A methionine at the very N-terminus of HicA, a toxin from a gammaproteobacterial toxin-antitoxin system, stood out from an otherwise largely helical binding site. An antibody Fv was modelled against this site.

Target sequence: MTKIIYTNVITAFKGAGTSMRCQEAKALLRKLDFELKDGRRGGHKVYTHPHIASFTSGSLNCDHGRNPEIKKPYIKKIIKVLEKYENELVKYLEKRNE

Starting Fv: VH: QVQLQESGPGLVKPSETLSLTCTVSGFSSSDYFDHWVRQAPGKGLEWLGVIDDSGKADYNTPFTSRLTISVDTSKNQFSLKLSSVTAADTAVYYCARDISLALDHWGQGTLVTVSS VL: EIVLTQSPDFQSVTPKEKVTITCRASQSVVNLLHWYQQKPDQSPKLLIKHATGLVSGIPSRFSGSGSGTDFTLTINSLEAEDAATYYCQQTYSVRSTFGQGTKLEIK

A model of the two together, with the target as the first chain:
């Protein structure tokens, strides 16, 4: 059921209001095997995908505090990445589960 | 509007296979996933499994050895087979269609009784 | 397996009062948590999807809140027809689960 995994992730991002907890955004991206790395500034994160050659990277920023969040502009950027690479992600997930 | 209807025998003997079909009708313009859910008398909802339009399925863990869900897209049907049934499998069985990662459309349910 | 625990199991309520029902997940389901209403001898009916999204045709007295592990269904002014059993469901995992249900009775 690899298509449903992709659909779960993009639906969760689309259903977010003005923000989402950073740990939840990370968990969603990791369900698709994105890798997240800390950037040079605190809060800055870079996400890559080791198996989608056409995708280089994306970025997001977690605000500071006890429960860091990412804001709507970053959520929209993630959604655009997921939509752009939908076919590649679904094909990758199918091979992963074989 | 999407409509679902369960069909199949209402009585099944212990150790035999419970077999149900869900017929889907009405207009749908979106991607979907089809599910089976059951409810034992006086009990809560129990999720059984899901299938996509390509026939790939996944099942609730206790049922992985006994449950098969299949699809026939040419007939707009999907089906459930549960083998080696016992009295504990007596329930109302629902088919449902998931359009938004929630079960948007439900059949009216069919009671299946497992009895000698 | 993601376990959903509802509270309370049962509640007797007076019409026009505010009712809250909680659902707690054993791990984060983000916002992939949905609420259903089931009246006696009927199929479940989707009320709220994605934690907070009111489904078209559902009265505005119903609302959902929460994310992660703690979720709430609220009926702001209970009507007699709201006597039913309410279930939460997560679809964060491919293998979905339901809460055990909360039965509301009128007075």
């Amino acid at each position: 059921m690899t298509k449903i995994i992709y659909t779960n992730v993009i639906t969760a991002f689309k259903g977010a209001g003005t923000s989402m907890r950073c740990q939840e955004a990370k968990a969603l991206l990791r369900k698709l095997d994105f890798e997240l790395k800390d950037g040079r500034r605190g809060g800055h994160k870079v996400y890559t995908h080791p198996h989608i050659a056409s995708f280089t990277s994306g970025s997001l920023n977690c605000d500071h505090g006890r429960n860091p969040e990412i804001k709507k502009p970053y959520i929209k950027k993630i959604i655009k990445v997921l939509e752009k690479y939908e076919n590649e992600l679904v094909k990758y997930l199918e091979k992963r589960n074989e | 509007q999407v409509q679902l209807q369960e069909s199949g025998p209402g009585l099944v003997k212990p150790s035999e296979t419970l077999s149900l079909t869900c017929t889907v009708s009405g207009f749908s313009s979106s991607d979907y996933f089809d599910h089976w859910v059951r409810q034992a008398p006086g009990k809560g909802l129990e999720w059984l499994g899901v299938i996509d339009d390509s026939g790939k399925a996944d099942y609730n863990t206790p049922f992985t050895s006994r449950l098969t869900i299949s699809v026939d897209t040419s007939k707009n049907q999907f089906s459930l087979k549960l083998s080696s049934v016992t009295a504990a499998d007596t329930a109302v069985y629902y088919c449902a269609r998931d359009i938004s990662l929630a079960l948007d459309h439900w059949g009216q349910g069919t009671l299946v009784t497992v009895s000698s | 397996e993601i376990v959903l625990t509802q509270s309370p199991d049962f509640q007797s309520v007076t019409p026009k009062e505010k009712v809250t029902i909680t659902c707690r997940a054993s791990q984060s389901v983000v916002n992939l948590l949905h609420w259903y209403q089931q009246k006696p001898d009927q199929s479940p009916k989707l009320l709220i999807k994605h934690a907070t999204g009111l489904v078209s045709g559902i009265p505005s007295r119903f609302s959902g809140s929460g994310s992660g592990t703690d979720f709430t269904l609220t009926i702001n002014s209970l009507e007699a027809e709201d006597a039913a059993t309410y279930y939460c469901q997560q679809t964060y995992s491919v293998r979905s689960t339901f809460g055990q249900g909360t039965k509301l009775e009128i007075k």

Every structure, and every gain, loss or tie described here, was computed rather than measured. The prefixes H: and L: mark the binder's heavy and light chains, target residues carry no prefix, and numbering is sequential along each chain.

Initially, H:F33, H:V50, H:D52, H:D58 and L:V94 surrounded that methionine, M1. Both chains touched the helix that followed it, the light chain reached across to E24, L28 and K31, and salt bridges joined H:D31 to K3 and H:K56 to E94. Each step modified the best design so far, called the template.

## Step 1: CDR-H3 and CDR-L1

Benchmarked against the template, the variant with H:L101->Q, L:V30->I and L:N31->T ranked far lower for predicted binding. The leucine had rested against T7, N8 and T11, the valine against E24 and L28, and the asparagine had hydrogen-bonded to the A12 backbone. The variant could not be placed reliably, so its contacts were unknown and no single change could be blamed.

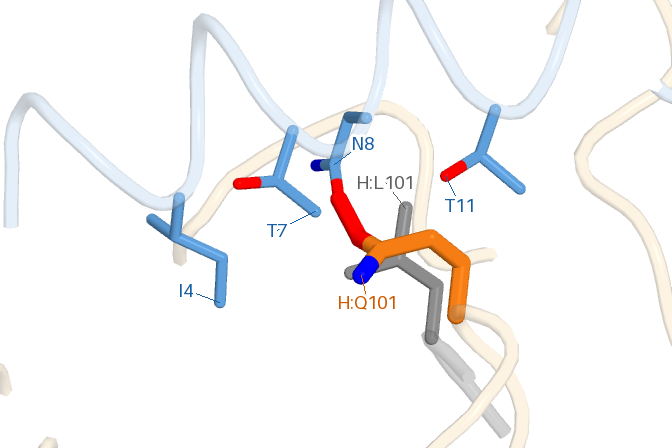
H:L101->Q beside I4, T7, N8 and T11, with the old side chain gray, the new one orange and target residues blue. In every panel, a dashed line is a polar contact in that particular model; a bond that most other predictions lack is treated as absent in the text.

## Step 2: CDR-H2 and CDR-L3

The H:D58->T, L:Y92->W and L:S93->R variant was dropped, being predicted to bind far worse. In the template, H:D58 touched M1, the L:Y92 backbone hydrogen-bonded to N8 and K31, and L:S93 grazed N8. Two larger neighboring side chains may have crowded CDR-L3, but no dependable structure emerged to confirm this.

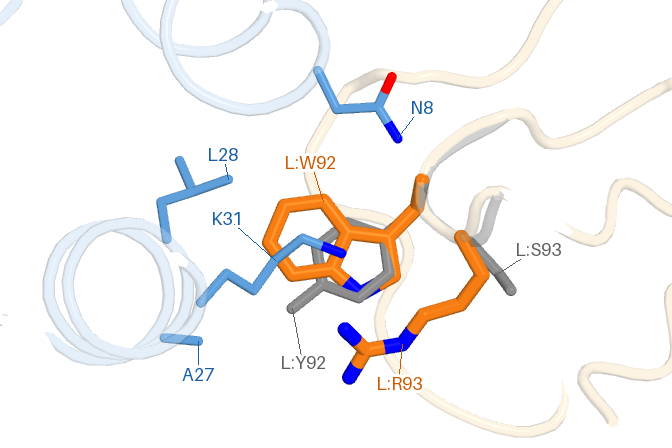
L:Y92->W and L:S93->R, overlaid on the earlier design's pose, near N8, A27, L28 and K31.

## Step 3: Around M1 and I4

Together, H:F33->H, H:D58->I and L:T91->Y read as a probable gain in modelled affinity, and became the template. The CDR-H1 histidine kept I4 and T7 but gave up M1 and K3. Isoleucine offered M1 a hydrocarbon surface in place of a carboxylate, while tyrosine added contact with I4 and retained the backbone hydrogen bond to N8. Individual contributions were unresolved, and the gain came despite H:D31 approaching the similarly charged E86.

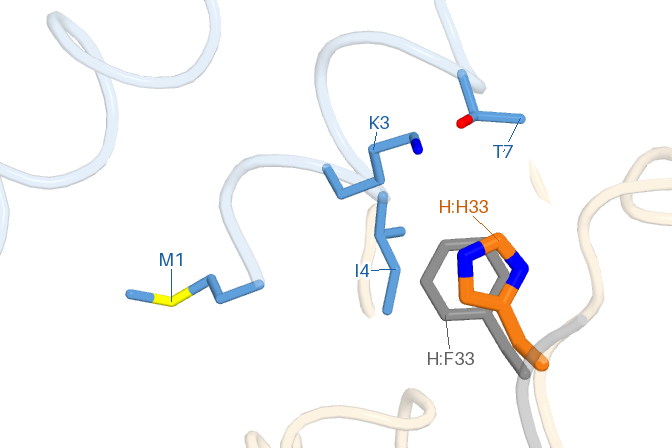
H:F33->H beside M1, K3, I4 and T7.

## Step 4: CDR-H2 and CDR-L1

Compared with the template, the H:D52->I, H:I58->T and L:L32->V variant ranked far lower for predicted binding. H:I58 had lain against M1, which H:D52 only brushed, and L:L32 had spanned N8, T11 and A12. A shorter valine might not have covered that stretch of helix, although without a trustworthy pose this remained conjecture.

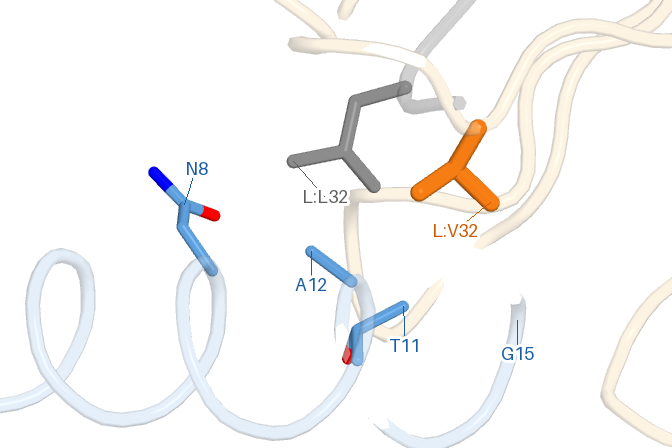
L:L32->V beside N8, T11, A12 and G15.

## Step 5: Three neighbors of I4

The H:H33->M, L:Y91->N and L:V94->M variant was discarded, with far worse computed binding. All three replaced residues had touched I4, with H:H33 also meeting T7 and L:V94 meeting I5. Reshaping so much of the enclosure around I4 plausibly spoiled its fit, but the new contacts could not be established.

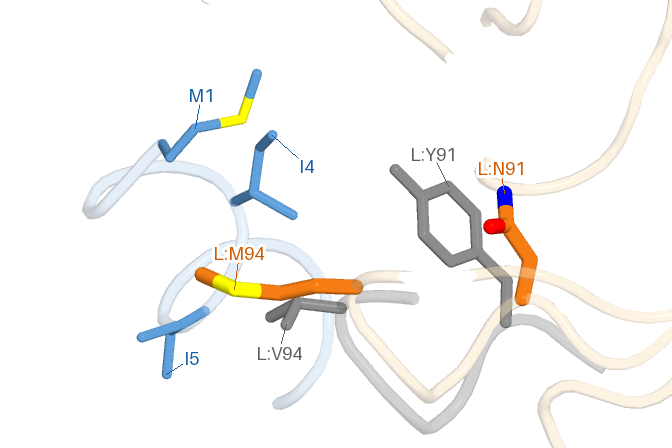
L:V94->M and L:Y91->N beside M1, I4 and I5.

## Step 6: Heavy position 58

Alone, H:I58->G read as a probable loss in modelled affinity and was not kept. Glycine, lacking a side chain, scarcely reached M1, and L:V94 lost contact with I5. A new salt bridge between H:D53 and K3 apparently did not compensate for the lost nonpolar packing.

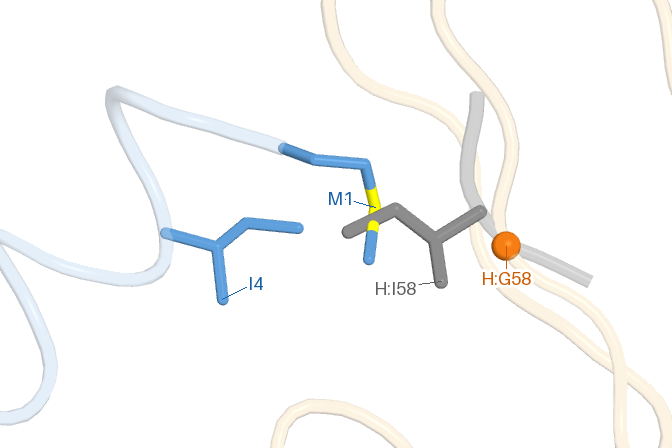
H:I58->G beside M1 and I4.

## Step 7: Light position 91

Benchmarked against the template, the reversion L:Y91->T ranked higher for predicted binding and was carried forward. Threonine surrendered the contact with I4 but preserved the backbone hydrogen bond to N8, and L:N31 now met G15. The smaller residue may have let the light chain settle better. In hindsight, the gain in step 3 probably came from the heavy-chain changes.

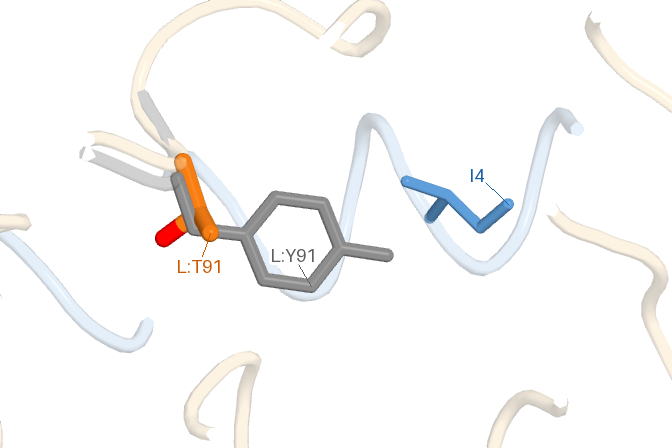
L:Y91->T beside I4.

## Step 8: All three heavy-chain loops

The H:H33->F, H:I58->G and H:D98->S variant was kept as the template, being predicted to bind better. Phenylalanine recovered M1 and K3 alongside I4 and T7, whereas glycine again left M1 almost untouched and L:N31 lost its packing against G15. Position 98 had no persistent target contact before or after. Since glycine alone had been unfavorable, the restored ring, an indirect effect of serine, or both presumably outweighed it.

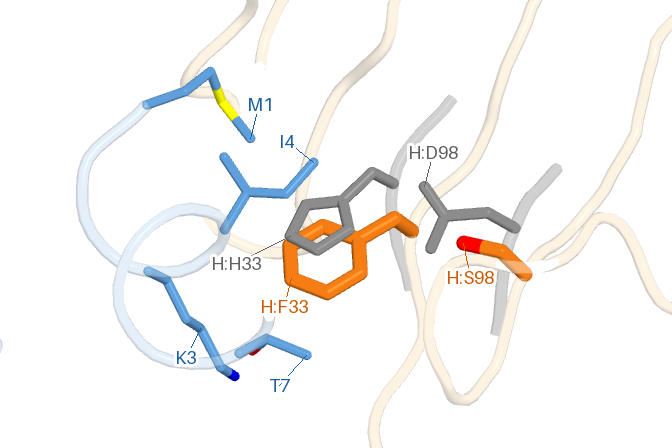
H:H33->F and H:D98->S, shown with M1, K3, I4 and T7.

## Step 9: A lysine in CDR-H3

The combination H:S100->K, L:V30->I and L:V55->A probably made no real difference to modelled affinity, and the template stood. Lysine, like serine, only skimmed T11, isoleucine met E24 and L28 as valine had, and light position 55 made no lasting contact. Elsewhere, H:L101 gained contact with T11 while the salt bridge from H:D31 to K3 disappeared.

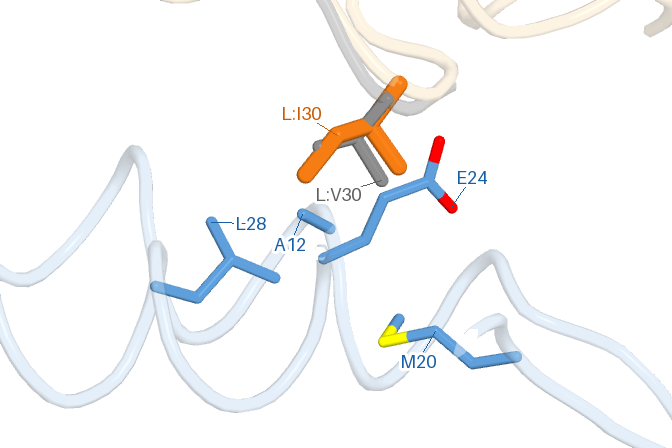
L:V30->I beside A12, M20, E24 and L28.

## Step 10: A glutamate in CDR-H3

Set against the template, the H:S100->E, L:V30->I and L:V55->A variant ranked about equally for predicted binding and was not adopted. Contacts resembled those in step 9, except that the K3 salt bridge survived. Opposite charges thus fared alike at heavy position 100, suggesting that it lay too far toward the edge for charge to matter much.

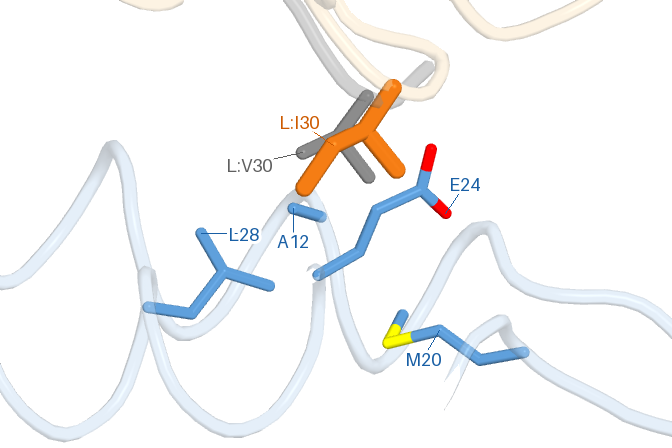
L:V30->I in this variant, with A12, M20, E24 and L28.

## Step 11: Aromatic rings near the N-terminus

The changes H:D52->W, L:V30->I and L:V94->Y read as a large loss in modelled affinity and were rejected. Tryptophan reached I4 as well as M1, but tyrosine held only M1, where valine had also held I4 and I5. The binder shifted, and L:S28 lost its hydrogen bond to E24. Because L:I30 had appeared in two neutral variants, the bulky rings were the likelier cause.

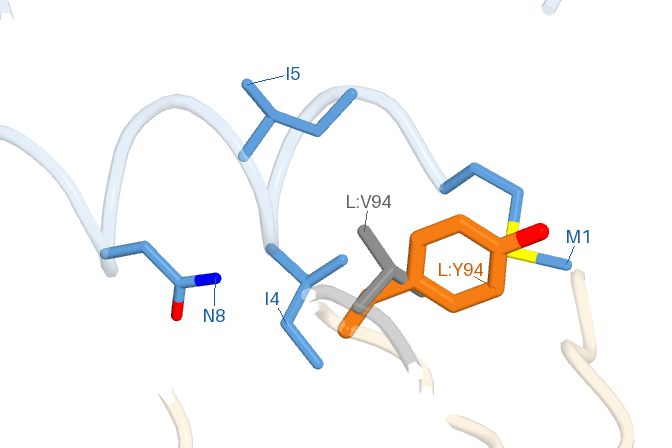
L:V94->Y beside M1, I4, I5 and N8.

## Step 12: Heavy position 52

The H:D52->I variant was dropped for weaker predicted binding. Aspartate had touched M1, whereas isoleucine found no stable partner, and relief of the close approach between H:D31 and E86 did not rescue the design. A more hydrophobic residue beside methionine was therefore not automatically better; its branched shape may have fitted poorly.

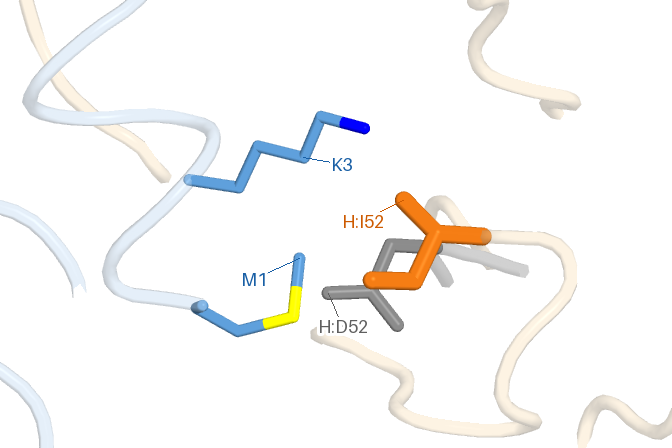
H:D52->I beside M1 and K3.

## Step 13: Light position 30

The change L:V30->Y read as a large loss in computed affinity and was set aside. Tyrosine retained E24 and L28 and added A12, yet the hydrogen bond from L:S28 to E24 vanished, as in step 11. The position seemed to accommodate valine or isoleucine, while a ring probably displaced the neighboring part of CDR-L1.

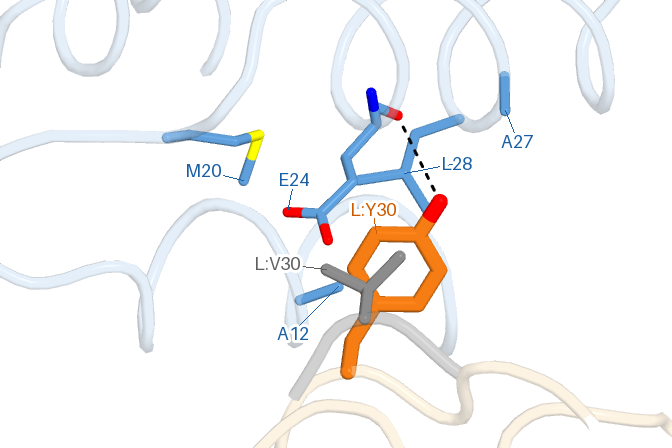
L:V30->Y beside A12, M20, E24, A27 and L28.

## Step 14: Three positions in CDR-H3

Benchmarked against the template, the H:S100->D, H:L101->G and H:L103->F variant ranked higher for predicted binding and replaced it. Position 100 still only grazed T11, and position 103 still lacked a steady contact. Glycine merely brushed N8, where leucine had covered I4, T7 and N8. H:V50 also lost I4, and L:Y92 lost its backbone hydrogen bond to N8. These contacts did not explain the gain, which might have reflected altered loop conformation.

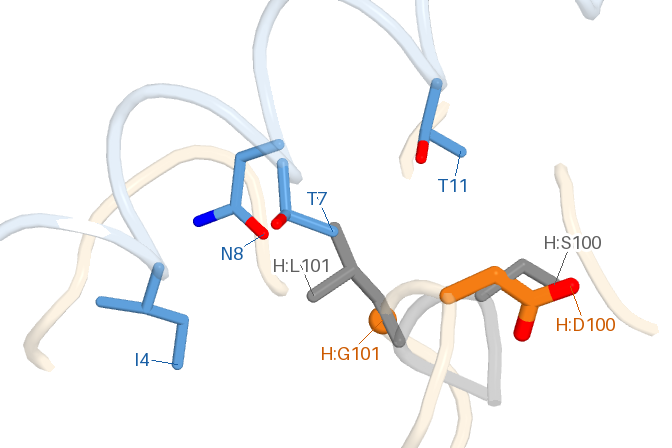
H:L101->G and H:S100->D beside I4, T7, N8 and T11.

## Step 15: Heavy position 56

The H:K56->N variant brought neither gain nor loss in predicted binding, so lysine stayed. Its salt bridge to E94 gave way to glancing contacts with M1 and E94. The ion pair apparently contributed little, as often happens when water competes for both charges.

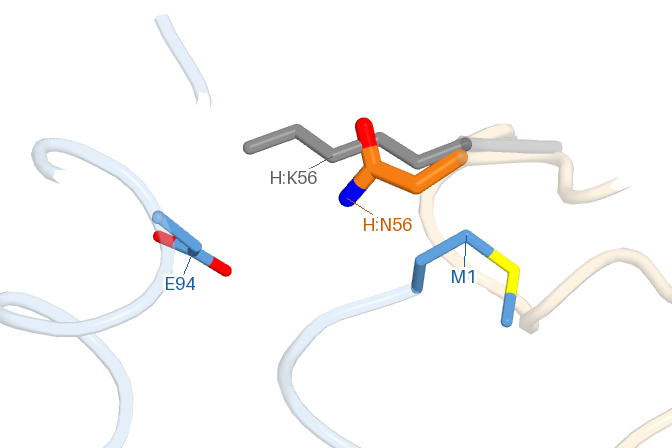
H:K56->N beside M1 and E94.

## Step 16: Light position 31

The change L:N31->T read as a probable loss in modelled affinity and was not retained. Asparagine had hydrogen-bonded to the backbone of A12 and G15, which the shorter threonine hardly reached. L:V30 gained contact with A12, but L:Y92 lost its backbone hydrogen bond to K31. The amide's reach seemed important, and its removal may also have contributed to the result of step 1.

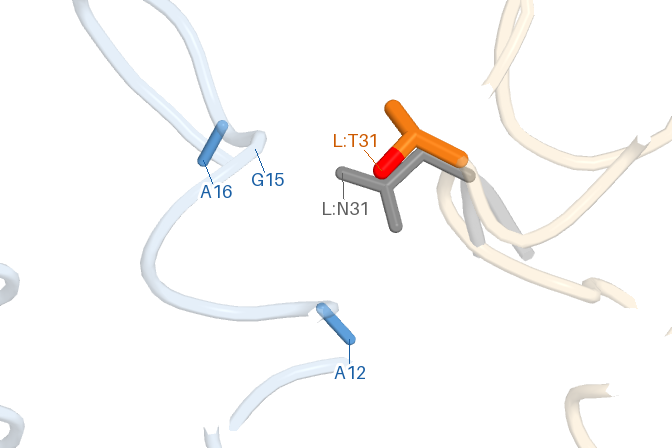
L:N31->T beside A12, G15 and A16.

## What the predictions favored

The best design came from step 14 and ranked far above the start for predicted binding. It carried H:D58->G, H:D98->S, H:S100->D, H:L101->G and H:L103->F, with the original light chain.

Final Fv: VH: QVQLQESGPGLVKPSETLSLTCTVSGFSSSDYFDHWVRQAPGKGLEWLGVIDDSGKAGYNTPFTSRLTISVDTSKNQFSLKLSSVTAADTAVYYCARSIDGAFDHWGQGTLVTVSS VL: EIVLTQSPDFQSVTPKEKVTITCRASQSVVNLLHWYQQKPDQSPKLLIKHATGLVSGIPSRFSGSGSGTDFTLTINSLEAEDAATYYCQQTYSVRSTFGQGTKLEIK

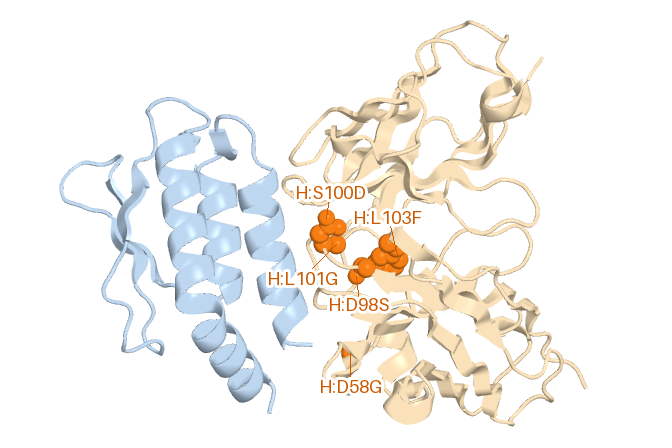
The final complex, with the target pale blue, the binder pale orange and side chains differing from the start as orange spheres.

The predictions favored close packing around the target's N-terminus: an aromatic H:F33 over K3, I4 and T7, H:V50 against M1, and a compact L:V94 against M1, I4 and I5, with H:D31 pairing with K3. Farther along, they favored a small aliphatic residue at light position 30, an asparagine at 31 to bond with the target backbone, and threonine over tyrosine at 91. The best design also retained L:L32 and L:H50 against the helix near T11, and hydrogen bonds from L:S28 to E24 and from the CDR-L3 backbone to N8 and K31.

Charge at heavy positions 56 and 100 seemed to matter little, and the glycines at 58 and 101 were favored only in combination with other changes. The predictions argued against isoleucine at heavy position 52, threonine at light position 31, tyrosine at light position 30, and large rings introduced together at heavy 52 and light 94.